The binder covers a face of a DUF1795 domain-containing protein from Burkholderiales where a helix lies beside a sheet of strands, with loops around the rim. The surface mixes nonpolar side chains with polar and charged ones.

Target sequence: MSENTAASSTEPAPRVGIHEGSIGLPPGYQDNTTNIFVPADLQNQPNLSIARDWLAEGETLTTYVDRQLGLLKARMPGHKLLARAPERLGSHQPEMSGERIEAQYKNGAQTIRQRQAAFLIGPKRALILTAASARPFDERFETLWRTWLDSFAPPASADGDAAPADA

Starting design, a 77-residue minibinder: STREELRRQLDEAMREVRRLEAEASAAAARGGPPSGFSQFLQHVLKDMALFANDEESLEEALRVHRDFIAAAKKEMQ

In silico complex, binder last:
Amino acid sequence: MSENTAASSTEPAPRVGIHEGSIGLPPGYQDNTTNIFVPADLQNQPNLSIARDWLAEGETLTTYVDRQLGLLKARMPGHKLLARAPERLGSHQPEMSGERIEAQYKNGAQTIRQRQAAFLIGPKRALILTAASARPFDERFETLWRTWLDSFAPPASADGDAAPADA
Amino acid sequence: STREELRRQLDEAMREVRRLEAEASAAAARGGPPSGFSQFLQHVLKDMALFANDEESLEEALRVHRDFIAAAKKEMQ
């Protein structure tokens, strides 16, 4: 339809990453990307997910997590906070530090366990990794969680395999 | 049939949650106040629906999603 002749004075569209690369996001559109990784056996393996969120004006990561816990307690049946602790993301130095919560809630007769970890990836931008399970968290889960978070790698700076400082 | 109907209703509620989430996300990106559409909560709601597999769990998941929708609409007024 369009000949692309009208785009010369328009600011370049911001690019968003997708699994296959990147694509321009038209002005006025929101990127609401989430990642959902569903296991083959949901009764014995956790569901894993990644989301992005904005901190409210003046929030720290700690007060952001405080607000999230209030929302969860208000909405989830039988919600019980089991633990809150520091967490790290990635295995490179310096590692990213964040906060982790462990909680459970009722879904009918089922108790669902969850672990969520939040990290600042910008001044007001949080990355949230979540695992949920119909089973208690055991040593197999702990290994999976640690391996998953340690596998995080930030985007490559340029070409990913380029090392111009070596030249 | 009852299970199928509950799943259909839950899917409809999940679509409405996503619509409200998109609206709230746009407002927050423009510097608006924080909303009840936190990503901690949204992923828990989605997991709840994913794990629901019998009438009791489907009924509870549906109720929780509908209560959330009602509260979110009231907050956005």

The binder's second helix runs along this face, from the target's Y64, Q68 and L72 to its L42 and I112. The first and third helices touch the edges. Every structure and every effect on binding here is computed by a prediction model, not measured. Each candidate is built from the current lead, the best design so far, and compared with it.

## Candidate 1: position 41

The edit is L to D at position 41, in the binder's second helix, where leucine rests against the target's L72 and R75. For binding to the target, it is predicted to be harmful. Aspartate forms a salt bridge with R75 and touches L71 and M76, but leaves L72. The ion pair probably cannot repay the cost of putting a charge among nonpolar side chains.

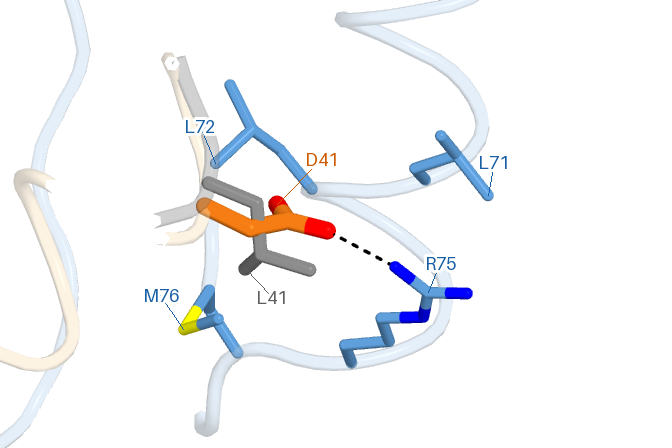
L to D at position 41 beside the target's L71, L72, R75 and M76, with the old side chain gray, the new one orange and target residues blue. These views use one predicted model apiece and draw its polar contacts as dashes; the text goes by what most predictions agree on, which may be fewer bonds.

## Candidate 2: position 41

The same leucine, against L72 and R75, undergoes L to K at position 41. Taken alone, this variant may well bind less tightly than the current lead, the model predicts. Lysine loses the packing and brings its positive charge close to the target's R75. With both charges faring poorly, the site appears to prefer a nonpolar residue, and leucine stays.

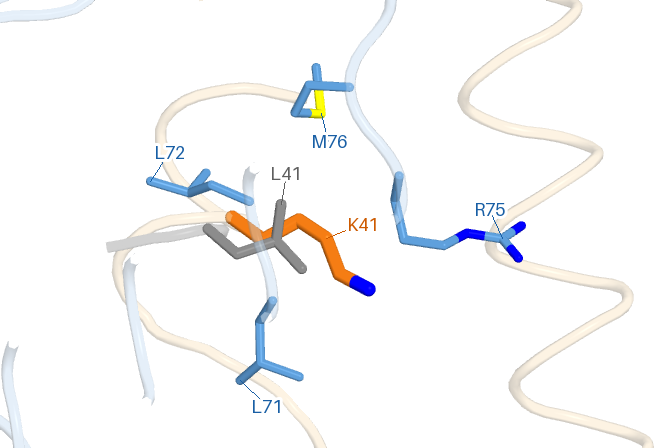
L to K at position 41, with the target's L71, L72, R75 and M76.

## Candidate 3: position 43

The edit is H to Q at position 43, in the second helix. Histidine hydrogen-bonds to the target's S49 and lies against S49, I50 and A51. This variant is predicted to enhance affinity and becomes the current lead. Glutamine keeps the S49 bond and now packs with T130. A flexible amide may fit this partly polar stretch of sheet more easily than a rigid ring.

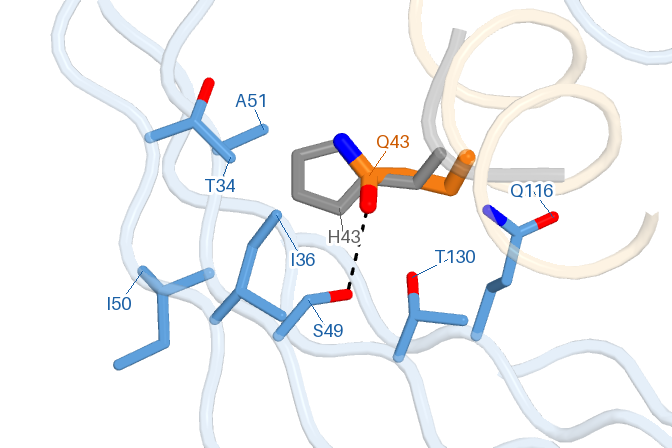
H to Q at position 43, with target residues including S49, I50, A51 and T130.

## Candidate 4: position 38

Next is S to G at position 38, in the loop before the second helix. Serine hydrogen-bonds to the target's Q68 and touches L71. The bottom line is improved predicted binding, so the edit is carried forward. Glycine only grazes the target, but the binder's Q39 gains a backbone hydrogen bond with D53, Q43 meets A51, and F68 meets R75. Removing the side chain may let the neighbouring helix settle more closely.

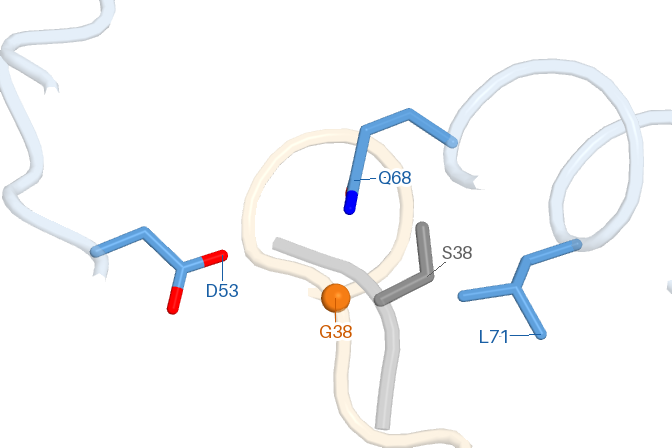
S to G at position 38, with the target's D53, Q68 and L71.

## Candidate 5: positions 39 and 44

The second helix takes Q to W at position 39 and V to F at position 44. Glutamine lies against the target's A51 and D53, with backbone hydrogen bonds to D53 and Q68, while valine touches L72, M76 and Y105. In the model, this variant seems to bind far less strongly than the current lead. Tryptophan adds a bond to the R52 backbone, and phenylalanine leaves L72 and reaches H79, A103 and Q114. The extra bulk may unseat the helix, though neither edit can be singled out.

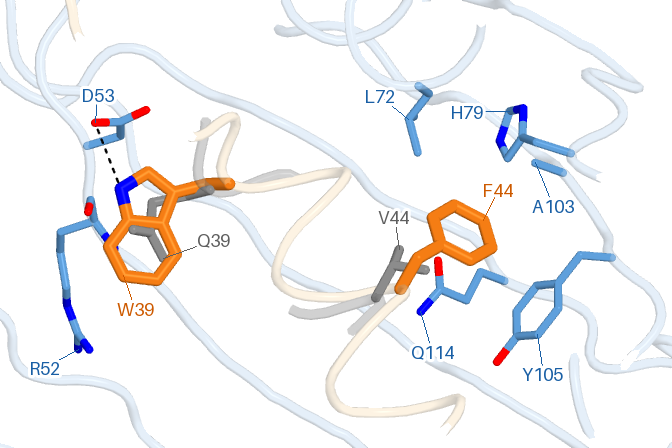
Q to W at position 39 and V to F at position 44, with target residues including R52, D53, L72, H79 and Y105.

## Candidate 6: position 46

The edit is K to Y at position 46, where a lysine in the second helix just brushes the target's T34. For binding, it is predicted to be inconsequential. Tyrosine finds the target's I36, but this peripheral contact apparently adds little, and lysine stays.

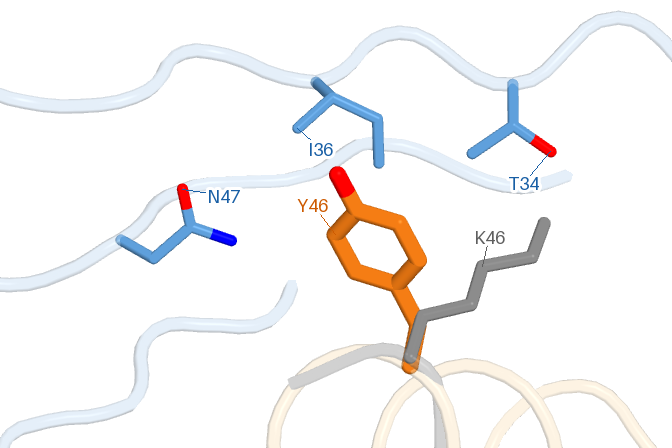
K to Y at position 46, with the target's T34, I36 and N47.

## Candidate 7: positions 51 and 56

This candidate pairs F to W at position 51 with E to D at position 56. Phenylalanine sits among the target's L42, I112, A132, S133 and A134, with a backbone hydrogen bond to Q110. Glutamate, in the third helix, touches G108 and A109. The variant is expected to bind much less tightly than the current lead. Tryptophan keeps those neighbours and adds N47 but loses the Q110 bond, while aspartate hardly reaches G108. An oversized ring, a shortened side chain or both could be responsible.

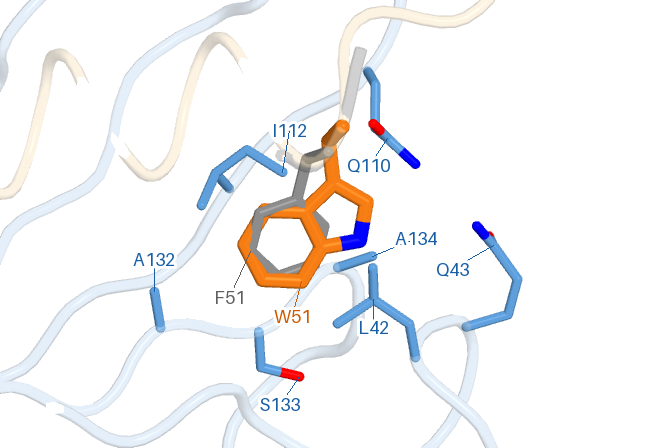
F to W at position 51, with target residues including L42, Q110, I112 and A132.

## Candidate 8: positions 40 and 56

The edits are F to R at position 40 and E to M at position 56. Phenylalanine fills a pocket between the target's helix and sheet, lined by residues including Y64, L72, I101 and I128. Glutamate again starts against G108 and A109. This variant is predicted to lower affinity sharply. The model cannot place it reliably, so its contacts are unknown. Burying a charge in a largely nonpolar pocket is the likelier cause, although the pairing leaves that unproven.

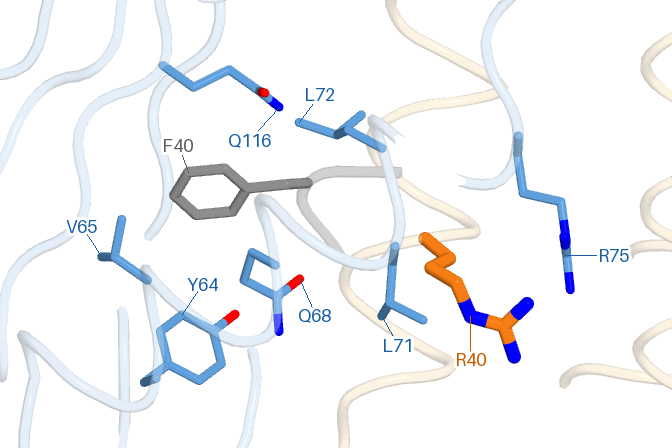
F to R at position 40, laid onto the earlier design's pose, with target residues including Y64, Q68, L72 and Q116.

## Candidate 9: position 60

The edit is E to Y at position 60, in the third helix, where glutamate touches the target's P77, N107 and G108. The bottom line is that predicted binding is essentially unaffected. Tyrosine exchanges P77 for K106 and keeps the others. This rim site seems not to need a negative charge, but the edit is not kept.

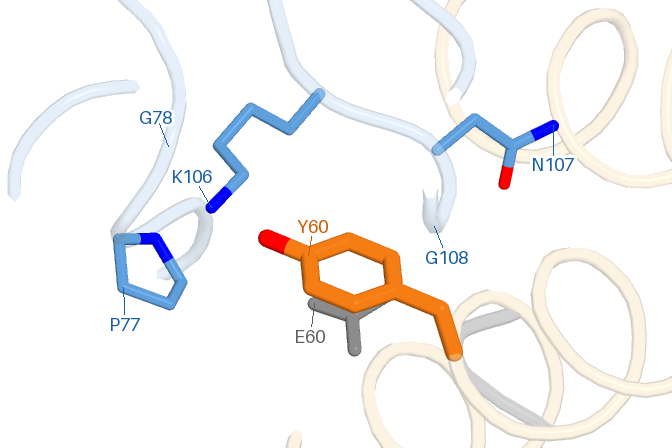
E to Y at position 60, with target residues including P77, K106, N107 and G108.

## Candidate 10: positions 26 and 60

Here A to V at position 26 accompanies E to T at position 60. Alanine, in the first helix, has no lasting target contact, while glutamate touches P77, N107 and G108. The modelled variant seems to bind more strongly than the current lead, and both edits are carried forward.

Threonine stays against N107 and hydrogen-bonds to the G108 backbone, while valine only skims the target's Q30. Elsewhere, the binder's A29 meets W54, P33 meets A56, and F37 gains a backbone hydrogen bond with R67. Better seating at either edge could explain the gain, so the credit belongs to the pair.

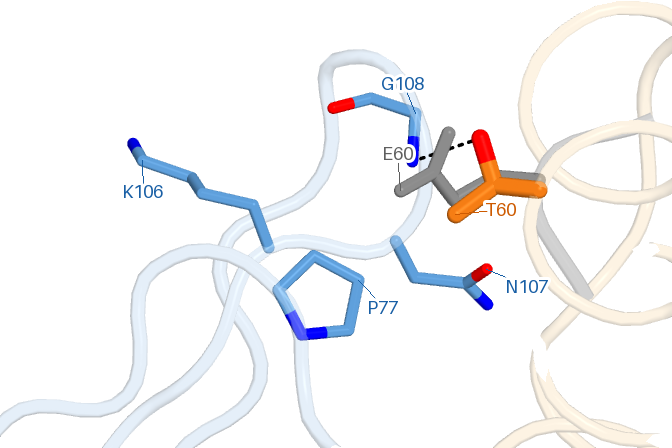
E to T at position 60, with the target's P77, K106, N107 and G108.

## Candidate 11: position 37

The edit is F to L at position 37, a loop residue with a backbone hydrogen bond to the target's R67. For binding, it is predicted to be harmful. Leucine loses that bond and makes only faint contact with L71. The binder's A28 and A29 also leave W54, and P33 leaves A56. The ring may help shape the loop, so phenylalanine stays.

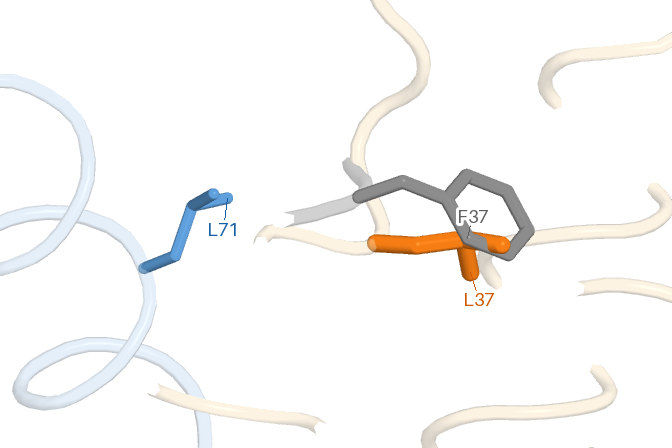
F to L at position 37, with the target's L71.

## Candidate 12: position 39

The edit is Q to S at position 39, replacing the glutamine that touches the target's A51 and D53 and has backbone bonds with D53 and Q68. Taken alone, it may well weaken binding, according to the prediction. Serine loses A51 and the D53 bond, and the binder's first helix again leaves W54. Serine is probably too short to cover this part of the sheet, and the lead is unchanged.

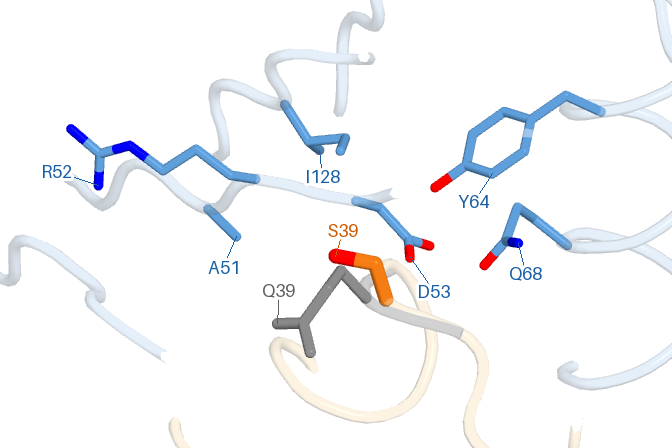
Q to S at position 39, with target residues including A51, D53 and Q68.

## Candidate 13: position 44

The edit is V to S at position 44, where valine nestles against the target's L72, M76 and Y105. This variant is predicted to preserve affinity. Serine loses L72 but keeps M76, hydrogen-bonds to Q114 and makes a backbone bond with Y105. The polar gains may offset the lost packing. With no clear advantage, valine stays.

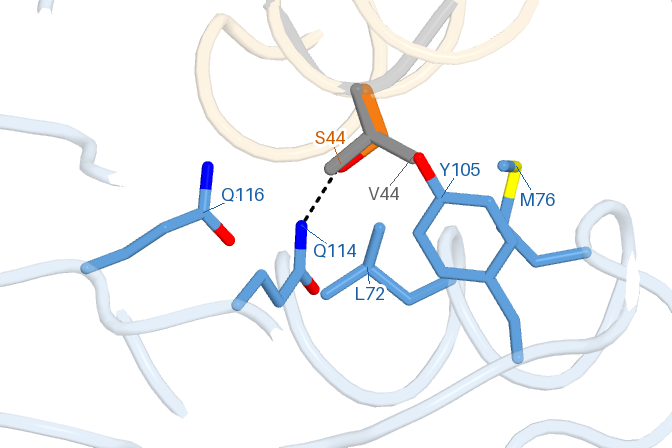
V to S at position 44, with target residues including L72, M76, Y105 and Q114.

## Candidate 14: positions 18 and 39

R to Q at position 18 joins Q to S at position 39. The arginine, in the first helix, makes no persistent target contact, whereas the glutamine at 39 engages A51, D53 and Q68. The bottom line is poorer predicted binding, and neither edit is kept. Position 18 remains out of contact, and serine shows the same losses as in candidate 12, which suggests that it accounts for the decline.

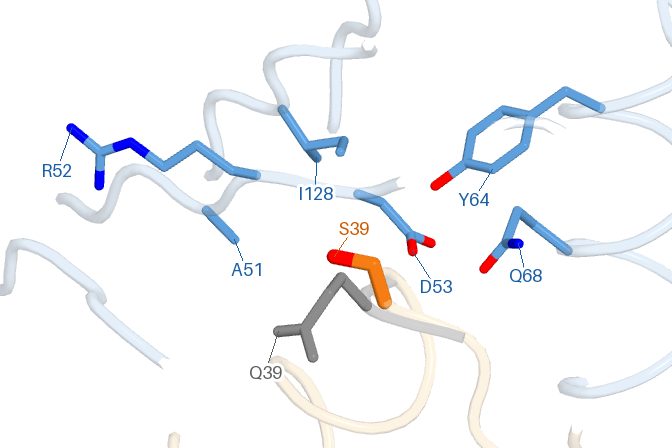
Q to S at position 39, with target residues including A51, R52, D53 and Q68.

## Candidate 15: position 38

The edit is G to S at position 38, restoring the original residue where glycine lightly touches the target's D53, Q68 and L71. In the model, this variant seems to bind less strongly than the current lead. Serine regains its Q68 hydrogen bond, but the binder's contacts with W54 and A56 disappear. As in candidate 4, the freedom glycine gives the loop appears to be worth more than that bond, and glycine stays.

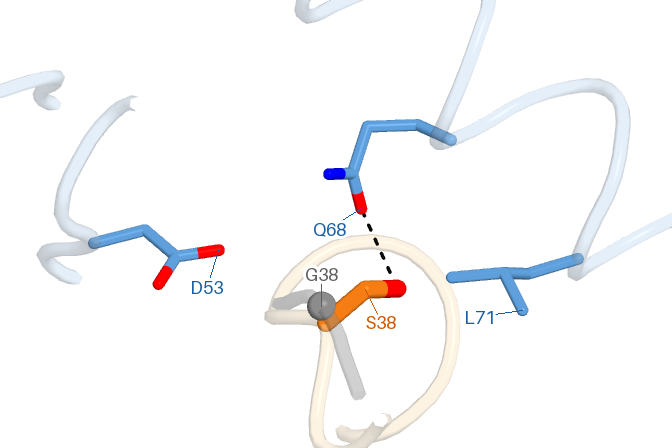
G to S at position 38, with the target's D53, Q68 and L71.

## Candidate 16: positions 46 and 51

The edits are K to F at position 46 and F to Y at position 51. Lysine brushes the target's T34, and phenylalanine occupies the patch around L42, I112 and A132. For binding, the pair is predicted to be harmful and is not kept. The new phenylalanine touches I36, while tyrosine keeps the old packing and adds hydrogen bonds to the N47 and A132 backbones. Farther away, the binder's F37 loses its R67 bond and L41 leaves L71. Since a ring at 46 is tolerated in candidate 6, the added hydroxyl at 51 is the likelier cause, though it is not tested alone.

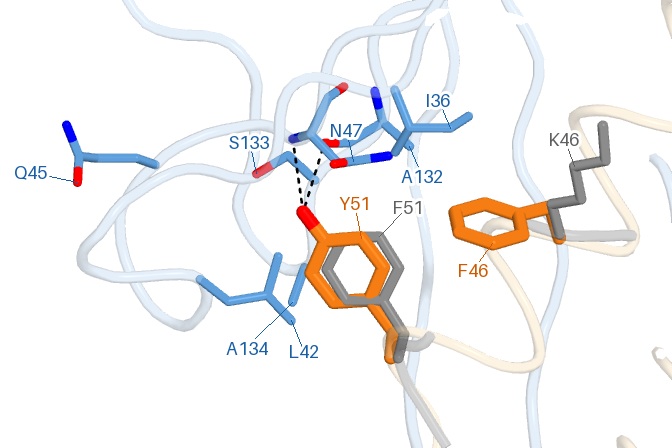
K to F at position 46 and F to Y at position 51, with target residues including I36, L42, N47 and A132.

## What this target wants from a binder

The best design is candidate 10, which carries H to Q at position 43, S to G at position 38, A to V at position 26 and E to T at position 60. Its interface is modelled with confidence, and it is predicted to bind far better than the starting design.

Final sequence: STREELRRQLDEAMREVRRLEAEASVAAARGGPPSGFGQFLQQVLKDMALFANDEESLETALRVHRDFIAAAKKEMQ

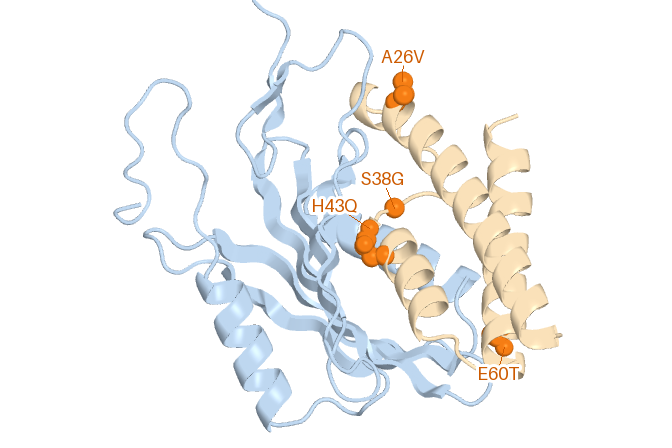
The final complex, with the target pale blue, the binder pale orange and side chains that differ from the start as orange spheres.

The predictions favor a second helix anchored by nonpolar side chains: F40 in the pocket between the target's helix and sheet, L41 against L72 and R75, and F51 against L42 and I112. The evidence for both phenylalanines comes from paired edits. The binder's M48, never varied, also lies against the target's M76, P77 and Y105.

Along the sheet, the predictions favor glutamine at binder positions 39 and 43, and in the preceding loop, phenylalanine at 37 and glycine at 38. Valine at 26 and threonine at 60 are favored together. Position 44 accepts valine or serine, and 46 accepts lysine or tyrosine.

The predictions argue against either charge at 41 and serine at 38 or 39. More tentatively, they disfavor a charge at 40, larger rings at 51, and bulky aromatics at 39 and 44 together. A new hydrogen bond or salt bridge is a poor guide here if it comes at the expense of the surrounding fit.